The target is a YopX protein domain-containing protein from a Phycisphaerae bacterium.

Target sequence: MARKDDQRIRQDRVETDPRFPSGPWKGFWLQRLYRGRQWMRGLWLRFVDGQVEGGGSDCVGPFTFKGRYDLKTGQCLMTKQYLGGHLVQYDGVNQDDGLWLWGVWSIREQDSGGFHLWPHGVEDPTLKKKHAEVEAPREEAVGVASTAGADV

Starting nanobody, numbered sequentially along the chain: QVQLQESGGGLVQAGGSLRLSCAASGRTSSINEMGWFRKAPGKEREFVAAINLMYDFIYYADSVKGRFAFSRDNAKNTVYLQMNSLKPEDTAVYYCVALLSDEHIGDVPEDELYWGQGTQVTVSS

Co-folded model of the target and the binder:
């Protein structure tokens, strides 16, 4: 009884702006030293009152997201916490009609790359011609092997 | 390793309601998501709704959002789909599905899902 009411209350309070739908999401990140897209599995995000939370897993391991989003700018700033591991800062924006949240991830001042997220059920926005350029993150960060410490 | 038993299908007039049930047995502690697909005559199978049991969120296909409500009874390993404001286009065989991997239903090939036998829902005008 109470669990159903709690679940419904949380669903009624979620963000309604189409740029920030709560639920399952898809996406990947890119790193200069690795040529392929590093897909996130089981990714979910929940947007409530300017706060975002989420989680999933990838080749490094399971992780959580926690951060904030801004309805004026479409900005979404999240800290990715690998369970038992390191933090990654995700600085992104969704300026389109809710189809594409993308930006730059960084680990302190040592490493950075690109990321692209979109809601589950939406066609991958990076497959359109103009977005093919998202495969070109920072050219080279010599001496930035901090992500190798993620034990990939 | 997982068995799914649907019930609650039937014949209903447009505007009416039905509640589908799906009871899971076997390796139920390994199930990460449960959900529903439907197959209408002349159409391909389509996703209807799912619940992620690990993170406790529910998601729906656009065509049913606002009309269908997903719920669960953890004590009985059973999920429910309350279908309201039914339309003739909701007529289909409804299948309960379960996913054991850390993905989402709809992101994996259909052969990686466990499928129930299906229950017929017929909405007449």
């Amino acid at each position: 009884m109470a669990r159903k009411d709690d679940q419904r209350i949380r669903q009624d309070r979620v963000e309604t702006d189409p740029r920030f739908p709560s639920g399952p999401w898809k996406g990947f990140w890119l790193q200069r030293l690795y040529r392929g897209r590093q897909w996130m599995r089981g990714l979910w995000l929940r947007f409530v009152d300017g706060q975002v939370e989420g989680g999933g897993s990838d080749c490094v391991g399971p992780f959580t997201f926690k951060g904030r989003y801004d309805l004026k700018t479409g900005q979404c700033l999240m800290t990715k916490q690998y369970l038992g591991g390191h933090l990654v800062q995700y600085d992104g924006v969704n300026q389109d009609d809710g189809l594409w949240l993308w930006g730059v991830w960084s680990i302190r001042e040592q490493d950075s790359g690109g990321f692209h997220l979109w809601p589950h059920g939406v066609e991958d926005p990076t497959l359109k011609k103009k977005h093919a350029e998202v495969e070109a993150p920072r050219e080279e960060a010599v001496g930035v092997a901090s992500t190798a410490g993620a034990d990939v | 390793q997982v068995q799914l038993q649907e019930s609650g299908g039937g014949l209903v007039q447009a505007g009416g309601s039905l509640r589908l049930s799906c009871a899971a047995s076997g390796r139920t502690s390994s199930i990460n998501e449960m959900g529903w697909f439907r197959k209408a005559p002349g159409k391909e199978r389509e996703f209807v709704a799912a619940i992620n049991l690990m993170y406790d969120f529910i998601y729906y296909a656009d065509s049913v959002k606002g009309r269908f409500a997903f719920s669960r009874d953890n004590a009985k390993n059973t999920v429910y789909l309350q279908m309201n404001s039914l339309k003739p286009e909701d007529t289909a065989v409804y299948y309960c599905v379960a996913l054991l991997s850390d993905e989402h239903i709809g992101d994996v090939p259909e052969d990686e899902l466990y499928w129930g036998q299906g229950t017929q829902v017929t909405v007449s005008s």

All structures and binding effects described here are computed predictions, and none has been measured.

What happens when the nanobody takes D102L and G106Y in CDR3? It is predicted to bind more weakly. Asp102 forms a salt bridge with the target's Arg41 and a hydrogen bond to its Ser57, and leucine can do neither. Tyr106 reaches the target's Pro24 and His120, but the pose shifts and the binder's Asp107 loses its hydrogen bond to His120. Either substitution could be responsible, and neither is kept.

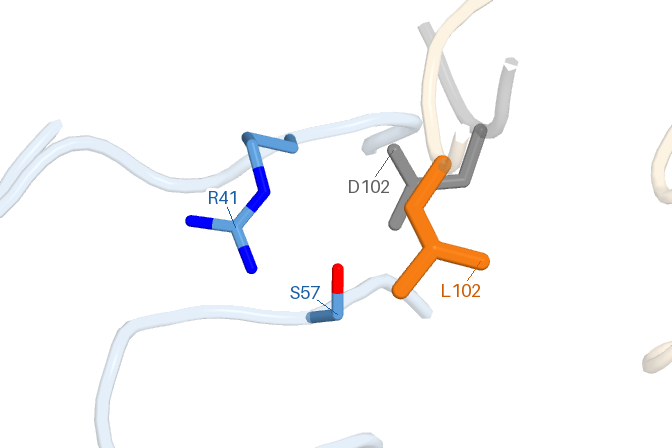
D102L beside the target's Arg41 and Ser57, with the old side chain in gray, the new one in orange and target residues in blue. The close-ups each come from a single predicted structure, whose polar contacts are dashed; a bond that most other predictions lack is treated as absent in the text.

What about D102N and G106I at the same positions? This pair is predicted to be advantageous and becomes the working design. Asn102 gives up the salt bridge but keeps the hydrogen bond to the target's Ser57. Ile106 rests against the target's Pro24 and His120, adding a nonpolar surface that glycine lacks. As the pose adjusts, the binder's Tyr55 meets the target's Gly55 and hydrogen-bonds to the backbone of its Gly56 and Phe63. This round cannot divide the credit between the substitutions.

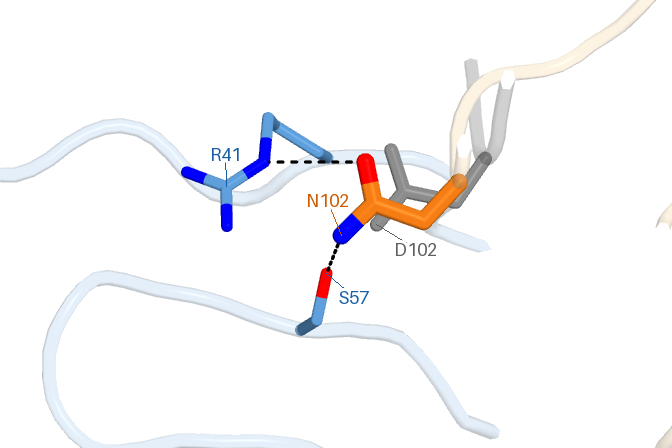
D102N with the target's Arg41 and Ser57.

How does CDR2 respond to Y55R and Y59S? The design is predicted to bind far more weakly, and no reliable pose emerges. In the working design, Tyr55 lies against the target's Trp44 and Gly55, while Tyr59 covers its Pro24. Trading these rings for a flexible, charged chain and a small polar one plausibly removes much of that packing.

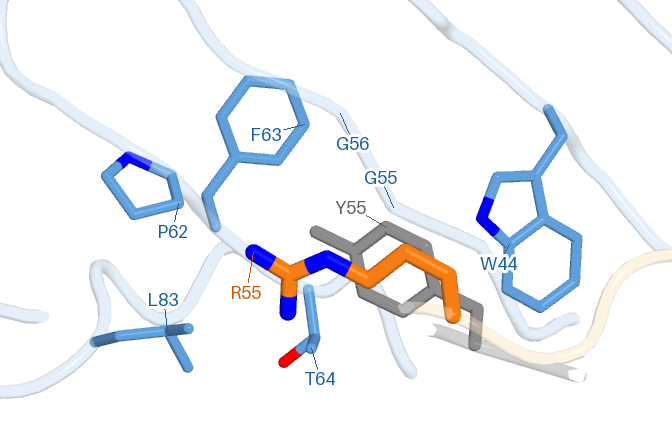
Y55R laid onto the earlier pose, with the target's Trp44, Gly55, Gly56, Pro62, Phe63, Thr64 and Leu83.

What does Y59M do on its own? It is predicted to be severely damaging. Methionine still touches the target's Pro24, but the nanobody shifts, and its Tyr55 loses contact with the target's Gly55 along with its hydrogen bonds to the target backbone. Aromatic rings stack well on proline, so a flat ring at 59 may steady the binder in a way a flexible chain cannot.

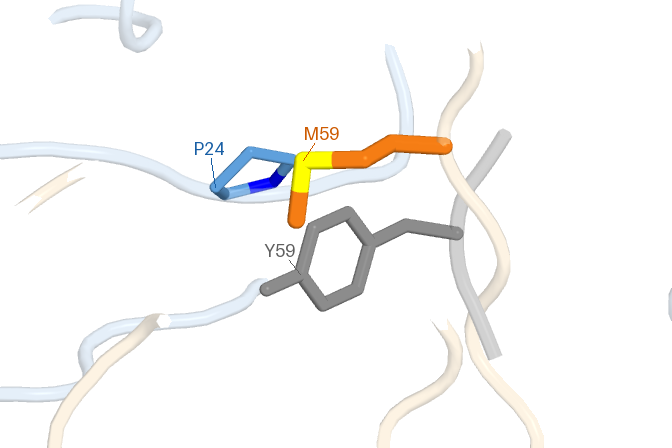
Y59M with the target's Pro24.

Where do I106F and D107P take CDR3? Predicted binding falls steeply, with no dependable pose. Proline cannot replace Asp107's salt bridge to the target's Lys26 or its hydrogen bond to His120, and it also constrains the loop. Phenylalanine may be too bulky for the spot that Ile106 fills beside the target's Pro24 and His120, though the two effects cannot be separated.

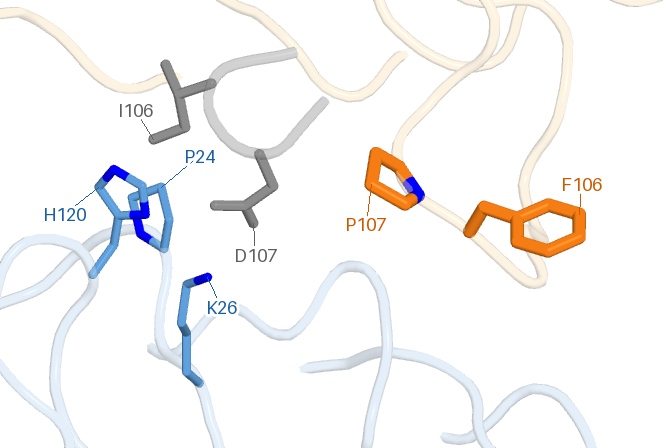
I106F and D107P laid onto the earlier pose, with the target's Pro24, Lys26 and His120.

How do Y55V and E103Q fare together? The variant is predicted to bind much more weakly. In a shifted pose, Val55 still touches the target's Trp44, and its backbone hydrogen-bonds to Arg46, but tyrosine's contacts with the target's Gly55, Gly56 and Phe63 are gone. Valine is probably too short to span that patch. In CDR3, Gln103 only grazes the target's Arg41, which Glu103 had leaned on.

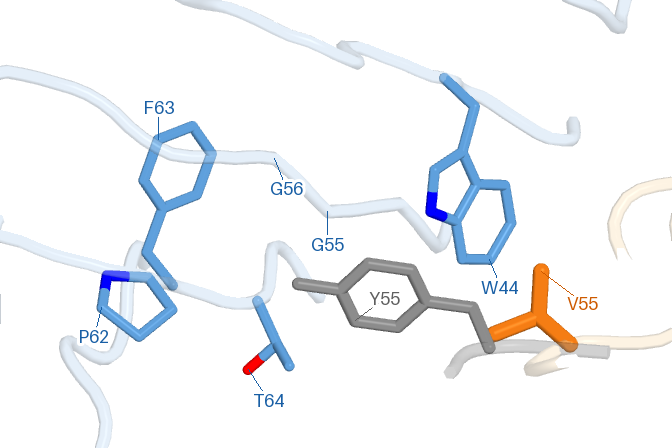
Y55V with the target's Trp44, Gly55, Gly56, Pro62, Phe63 and Thr64.

What if Y59F removes just a hydroxyl group? The nanobody is predicted to bind more tightly, and Phe59 joins the working design. The ring sits on the target's Pro24 as before, and the binder's Tyr55 picks up contact with the target's Thr64. The hydroxyl had no apparent partner on the target, so a purely nonpolar ring may suit the site better, although the contacts say little about why.

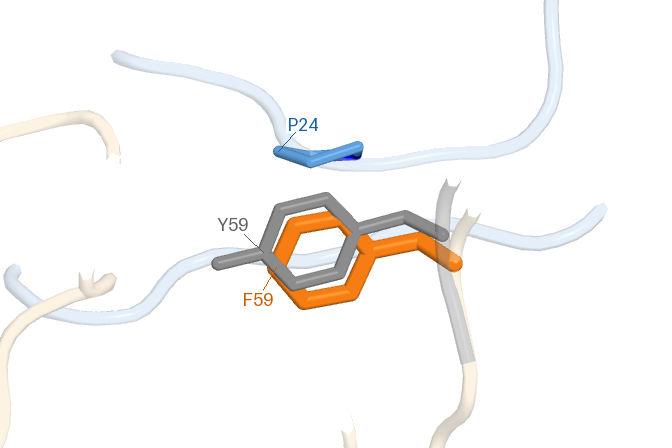
Y59F with the target's Pro24.

What comes of D56W and F57N in CDR2? They are predicted to be highly damaging, leaving no credible pose. The binder's Asp56 only brushes the target's Lys4, whereas its Phe57 nestles against the target's Gly23 and Trp44. A small polar amide is probably a poor replacement for that ring, and the large tryptophan next door could add trouble of its own.

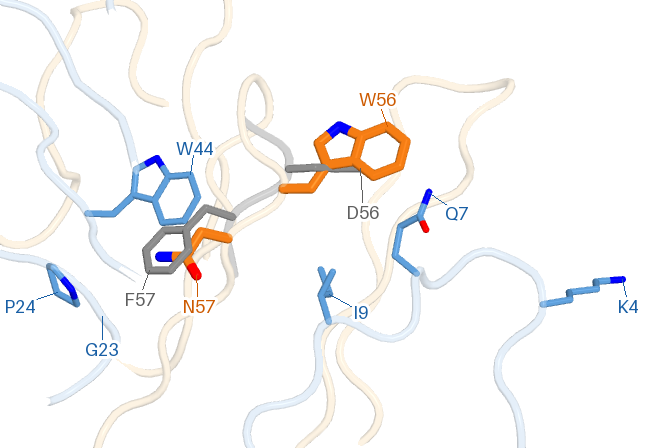
F57N and D56W with the target's Lys4, Gln7, Ile9, Gly23, Pro24 and Trp44.

What is the effect of F59L with N102S? The design is predicted to bind far more weakly. The contacts offer little explanation: although the pose moves, Leu59 still meets the target's Pro24, and Ser102 keeps asparagine's hydrogen bonds to the target's Ser57 and Gly42 backbone while adding one to Arg41. Given the methionine result, the missing ring at 59 is a reasonable suspect.

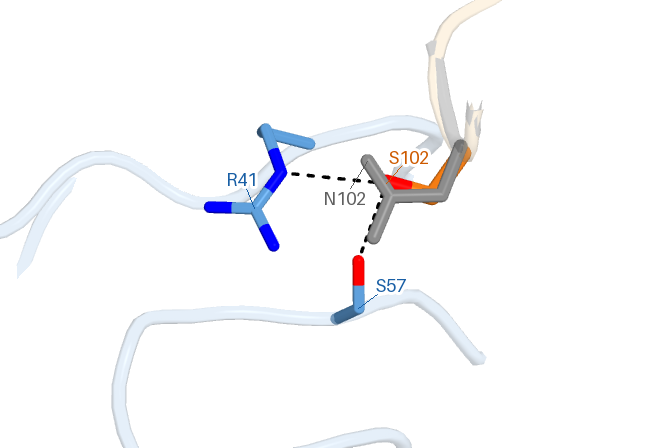
N102S with the target's Arg41 and Ser57.

And if F59V and I106V shrink two nonpolar side chains? This too is predicted to be very damaging. Val59 stays on the target's Pro24, but Val106 reaches only His120 and lets go of the proline. The pose shifts, pulling the binder's Tyr55 away from the target's Gly55 and the backbone of Gly56 and Phe63. Thinner coverage of Pro24 may leave the whole nanobody less well seated.

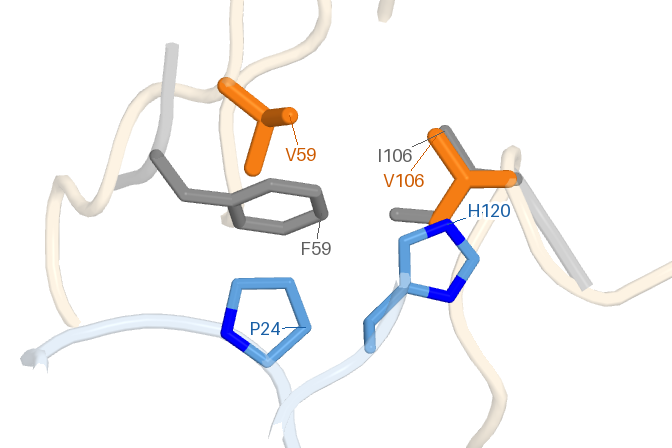
I106V and F59V with the target's Pro24 and His120.

How does Y55H behave alongside E103Q? Predicted binding is again much weaker. The pose changes, and histidine's smaller, more polar ring holds on to the target's Trp44 but misses its Gly55, Gly56, Phe63 and Thr64. Gln103 once more drifts to the edge of the target's Arg41. Because E103Q also accompanied valine, neither round isolates the cost at position 55.

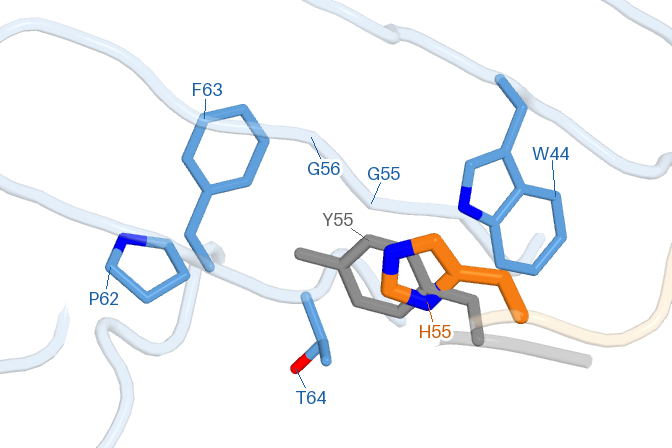
Y55H with the target's Trp44, Gly55, Gly56, Pro62, Phe63 and Thr64.

What do F57L and E103V bring? The pair is predicted to be severely damaging, and no trustworthy pose is found. Leucine keeps the binder's position 57 nonpolar but lacks the flat face that phenylalanine offers the target's Gly23 and Trp44. Valine, short and branched, may not reach the target's Arg41 as Glu103 does.

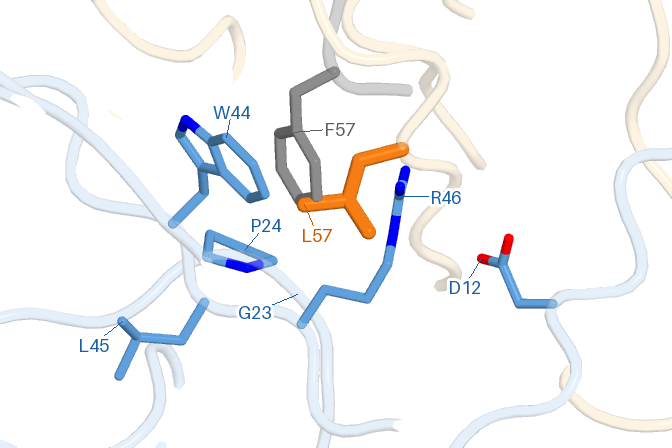
F57L with the target's Asp12, Gly23, Pro24, Trp44, Leu45 and Arg46.

What changes if F57L is paired with D56E instead? The nanobody is still predicted to bind far more weakly. Leu57 does contact the target's Gly23 and Trp44, while Glu56 merely skims its Arg10 and Arg46. In the altered pose, the binder's Tyr55 gains a hydrogen bond from its backbone to Arg46 but loses its hold on the target's Gly55, Gly56 and Phe63. The ring at 57 looks important, though it is never replaced alone.

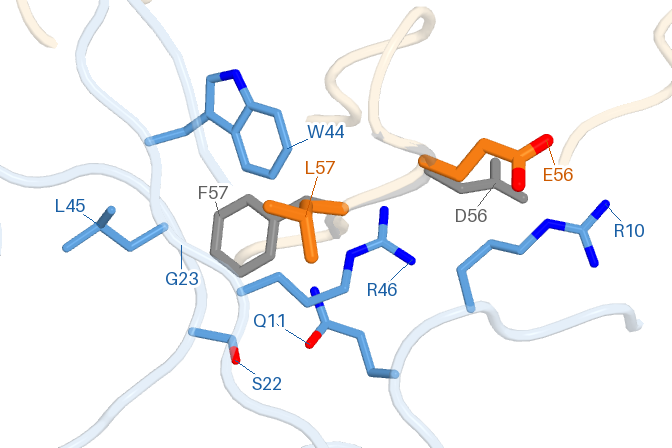
F57L and D56E, with the old binder laid onto the new pose, beside the target's Arg10, Gln11, Ser22, Gly23, Trp44, Leu45 and Arg46.

How does the interface take M54F and E103M? They are predicted to be tolerated, with no real gain, so the working design stays as it is. Position 54 in CDR2 trades the target's Pro62 for its Leu83, another nonpolar partner, and the binder's Tyr55 slips off the target's Thr64. Met103 lies along the target's Arg41 as glutamate did, suggesting that a negative charge is not essential here.

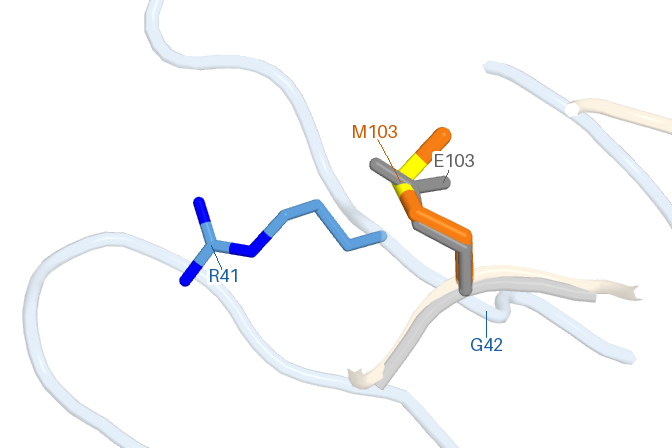
E103M with the target's Arg41 and Gly42.

What follows from Y55F and N102D? The design is predicted to bind more tightly, and both substitutions are carried forward. With a shift in pose, Phe55 covers the target's Trp44, Gly55 and Gly56, giving up tyrosine's hydrogen bonds and its contact with Thr64. Asp102 restores the salt bridge to the target's Arg41 and keeps the backbone hydrogen bond with Gly42, now resting against Ser57 without a hydrogen bond. The charge pairing may help, but either substitution could drive the gain.

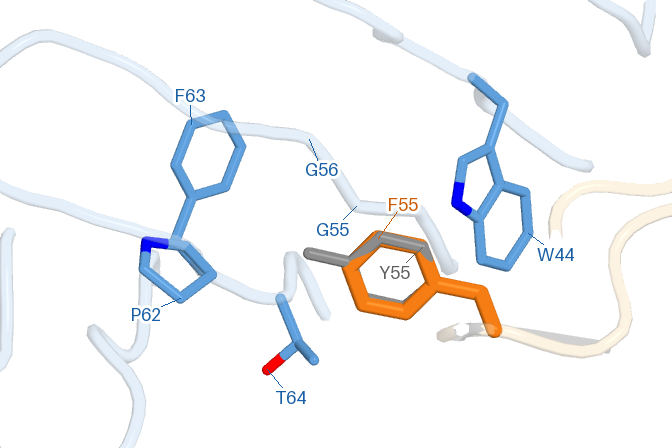
Y55F with the target's Trp44, Gly55, Gly56, Pro62, Phe63 and Thr64.

What does S101T contribute in CDR3? It is predicted to be neutral and is not adopted. Neither serine nor threonine makes lasting contact with the target, so the extra methyl group apparently has nothing to gain or disturb.

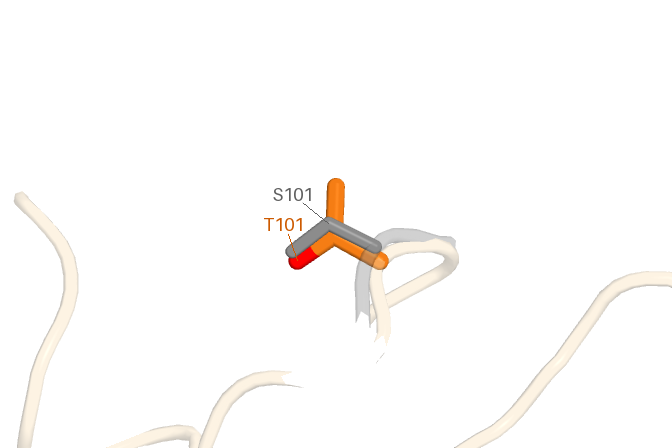
S101T, with no target residue close enough to draw.

What happens with F55R alone? The variant is predicted to bind more weakly and is set aside. Arginine covers the target's Trp44, Gly55 and Gly56 and even hydrogen-bonds to the backbone of Gly56 and Phe63. In the shifted pose, the binder's Asp102 regains its hydrogen bond to the target's Ser57, while the binder's Phe57 leaves the target's Gly23. The new polar contacts may not repay the cost of confining a flexible, charged side chain.

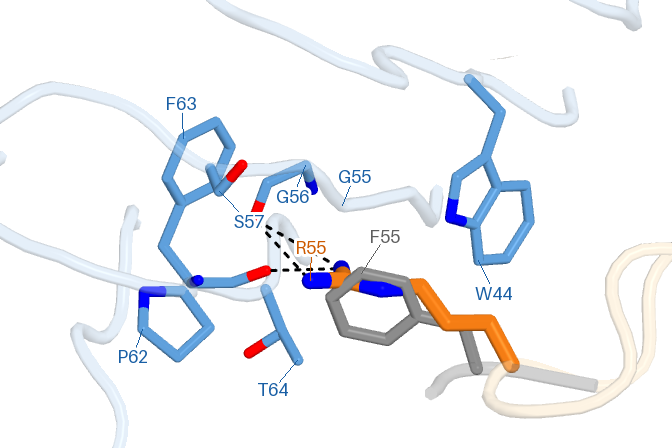
F55R with the target's Trp44, Gly55, Gly56, Ser57, Pro62, Phe63 and Thr64.

The best design overall is the one reached with Y55F and N102D. It differs from the start by Y55F, Y59F and G106I, with position 102 back at aspartate. It is predicted to bind far more tightly than the starting nanobody, and its interface is modelled with confidence.

Final sequence: QVQLQESGGGLVQAGGSLRLSCAASGRTSSINEMGWFRKAPGKEREFVAAINLMFDFIFYADSVKGRFAFSRDNAKNTVYLQMNSLKPEDTAVYYCVALLSDEHIIDVPEDELYWGQGTQVTVSS

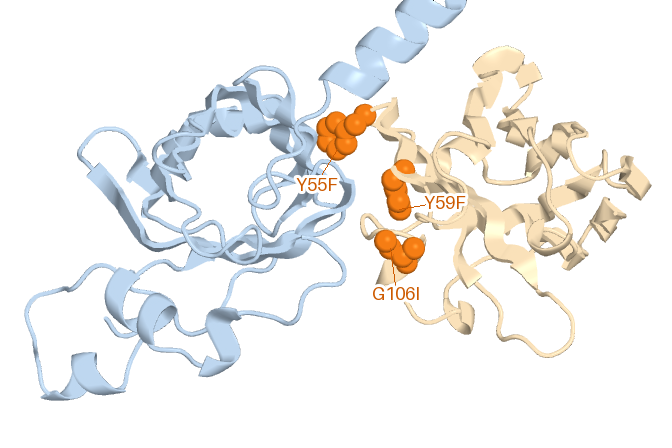
The final complex, with the target in pale blue, the binder in pale orange and side chains that differ from the start as orange spheres.

For this target, the predictions favor an aromatic CDR2. The binder's Phe55 covers the target's Trp44, Gly55 and Gly56, its Phe57 lies on Gly23, Pro24 and Trp44, and its Phe59 rests on Pro24. Position 59 gives the clearest evidence, since single substitutions place phenylalanine above tyrosine and methionine far below it. At 55, phenylalanine is preferred to arginine even though it makes no hydrogen bonds.

In CDR3, they favor a mix of charge and packing. The binder's Asp102 pairs with the target's Arg41, and its Asp107 with Lys26 and His120. The binder's His104 hydrogen-bonds to the backbone of the target's Gly42 and Leu43, though it is never varied. A mid-sized nonpolar side chain, Ile106, bridges the target's Pro24 and His120. There appears to be some freedom at binder positions 54 and 101, and at 103, where glutamate or methionine can lie along the target's Arg41.

The main thing to avoid is replacing the CDR2 rings with small, aliphatic or charged side chains. Designs with a larger or smaller residue at 106, leucine or serine at 102, glutamine or valine at 103, or proline at 107 are also predicted to bind more weakly, though each of those comes with a second substitution.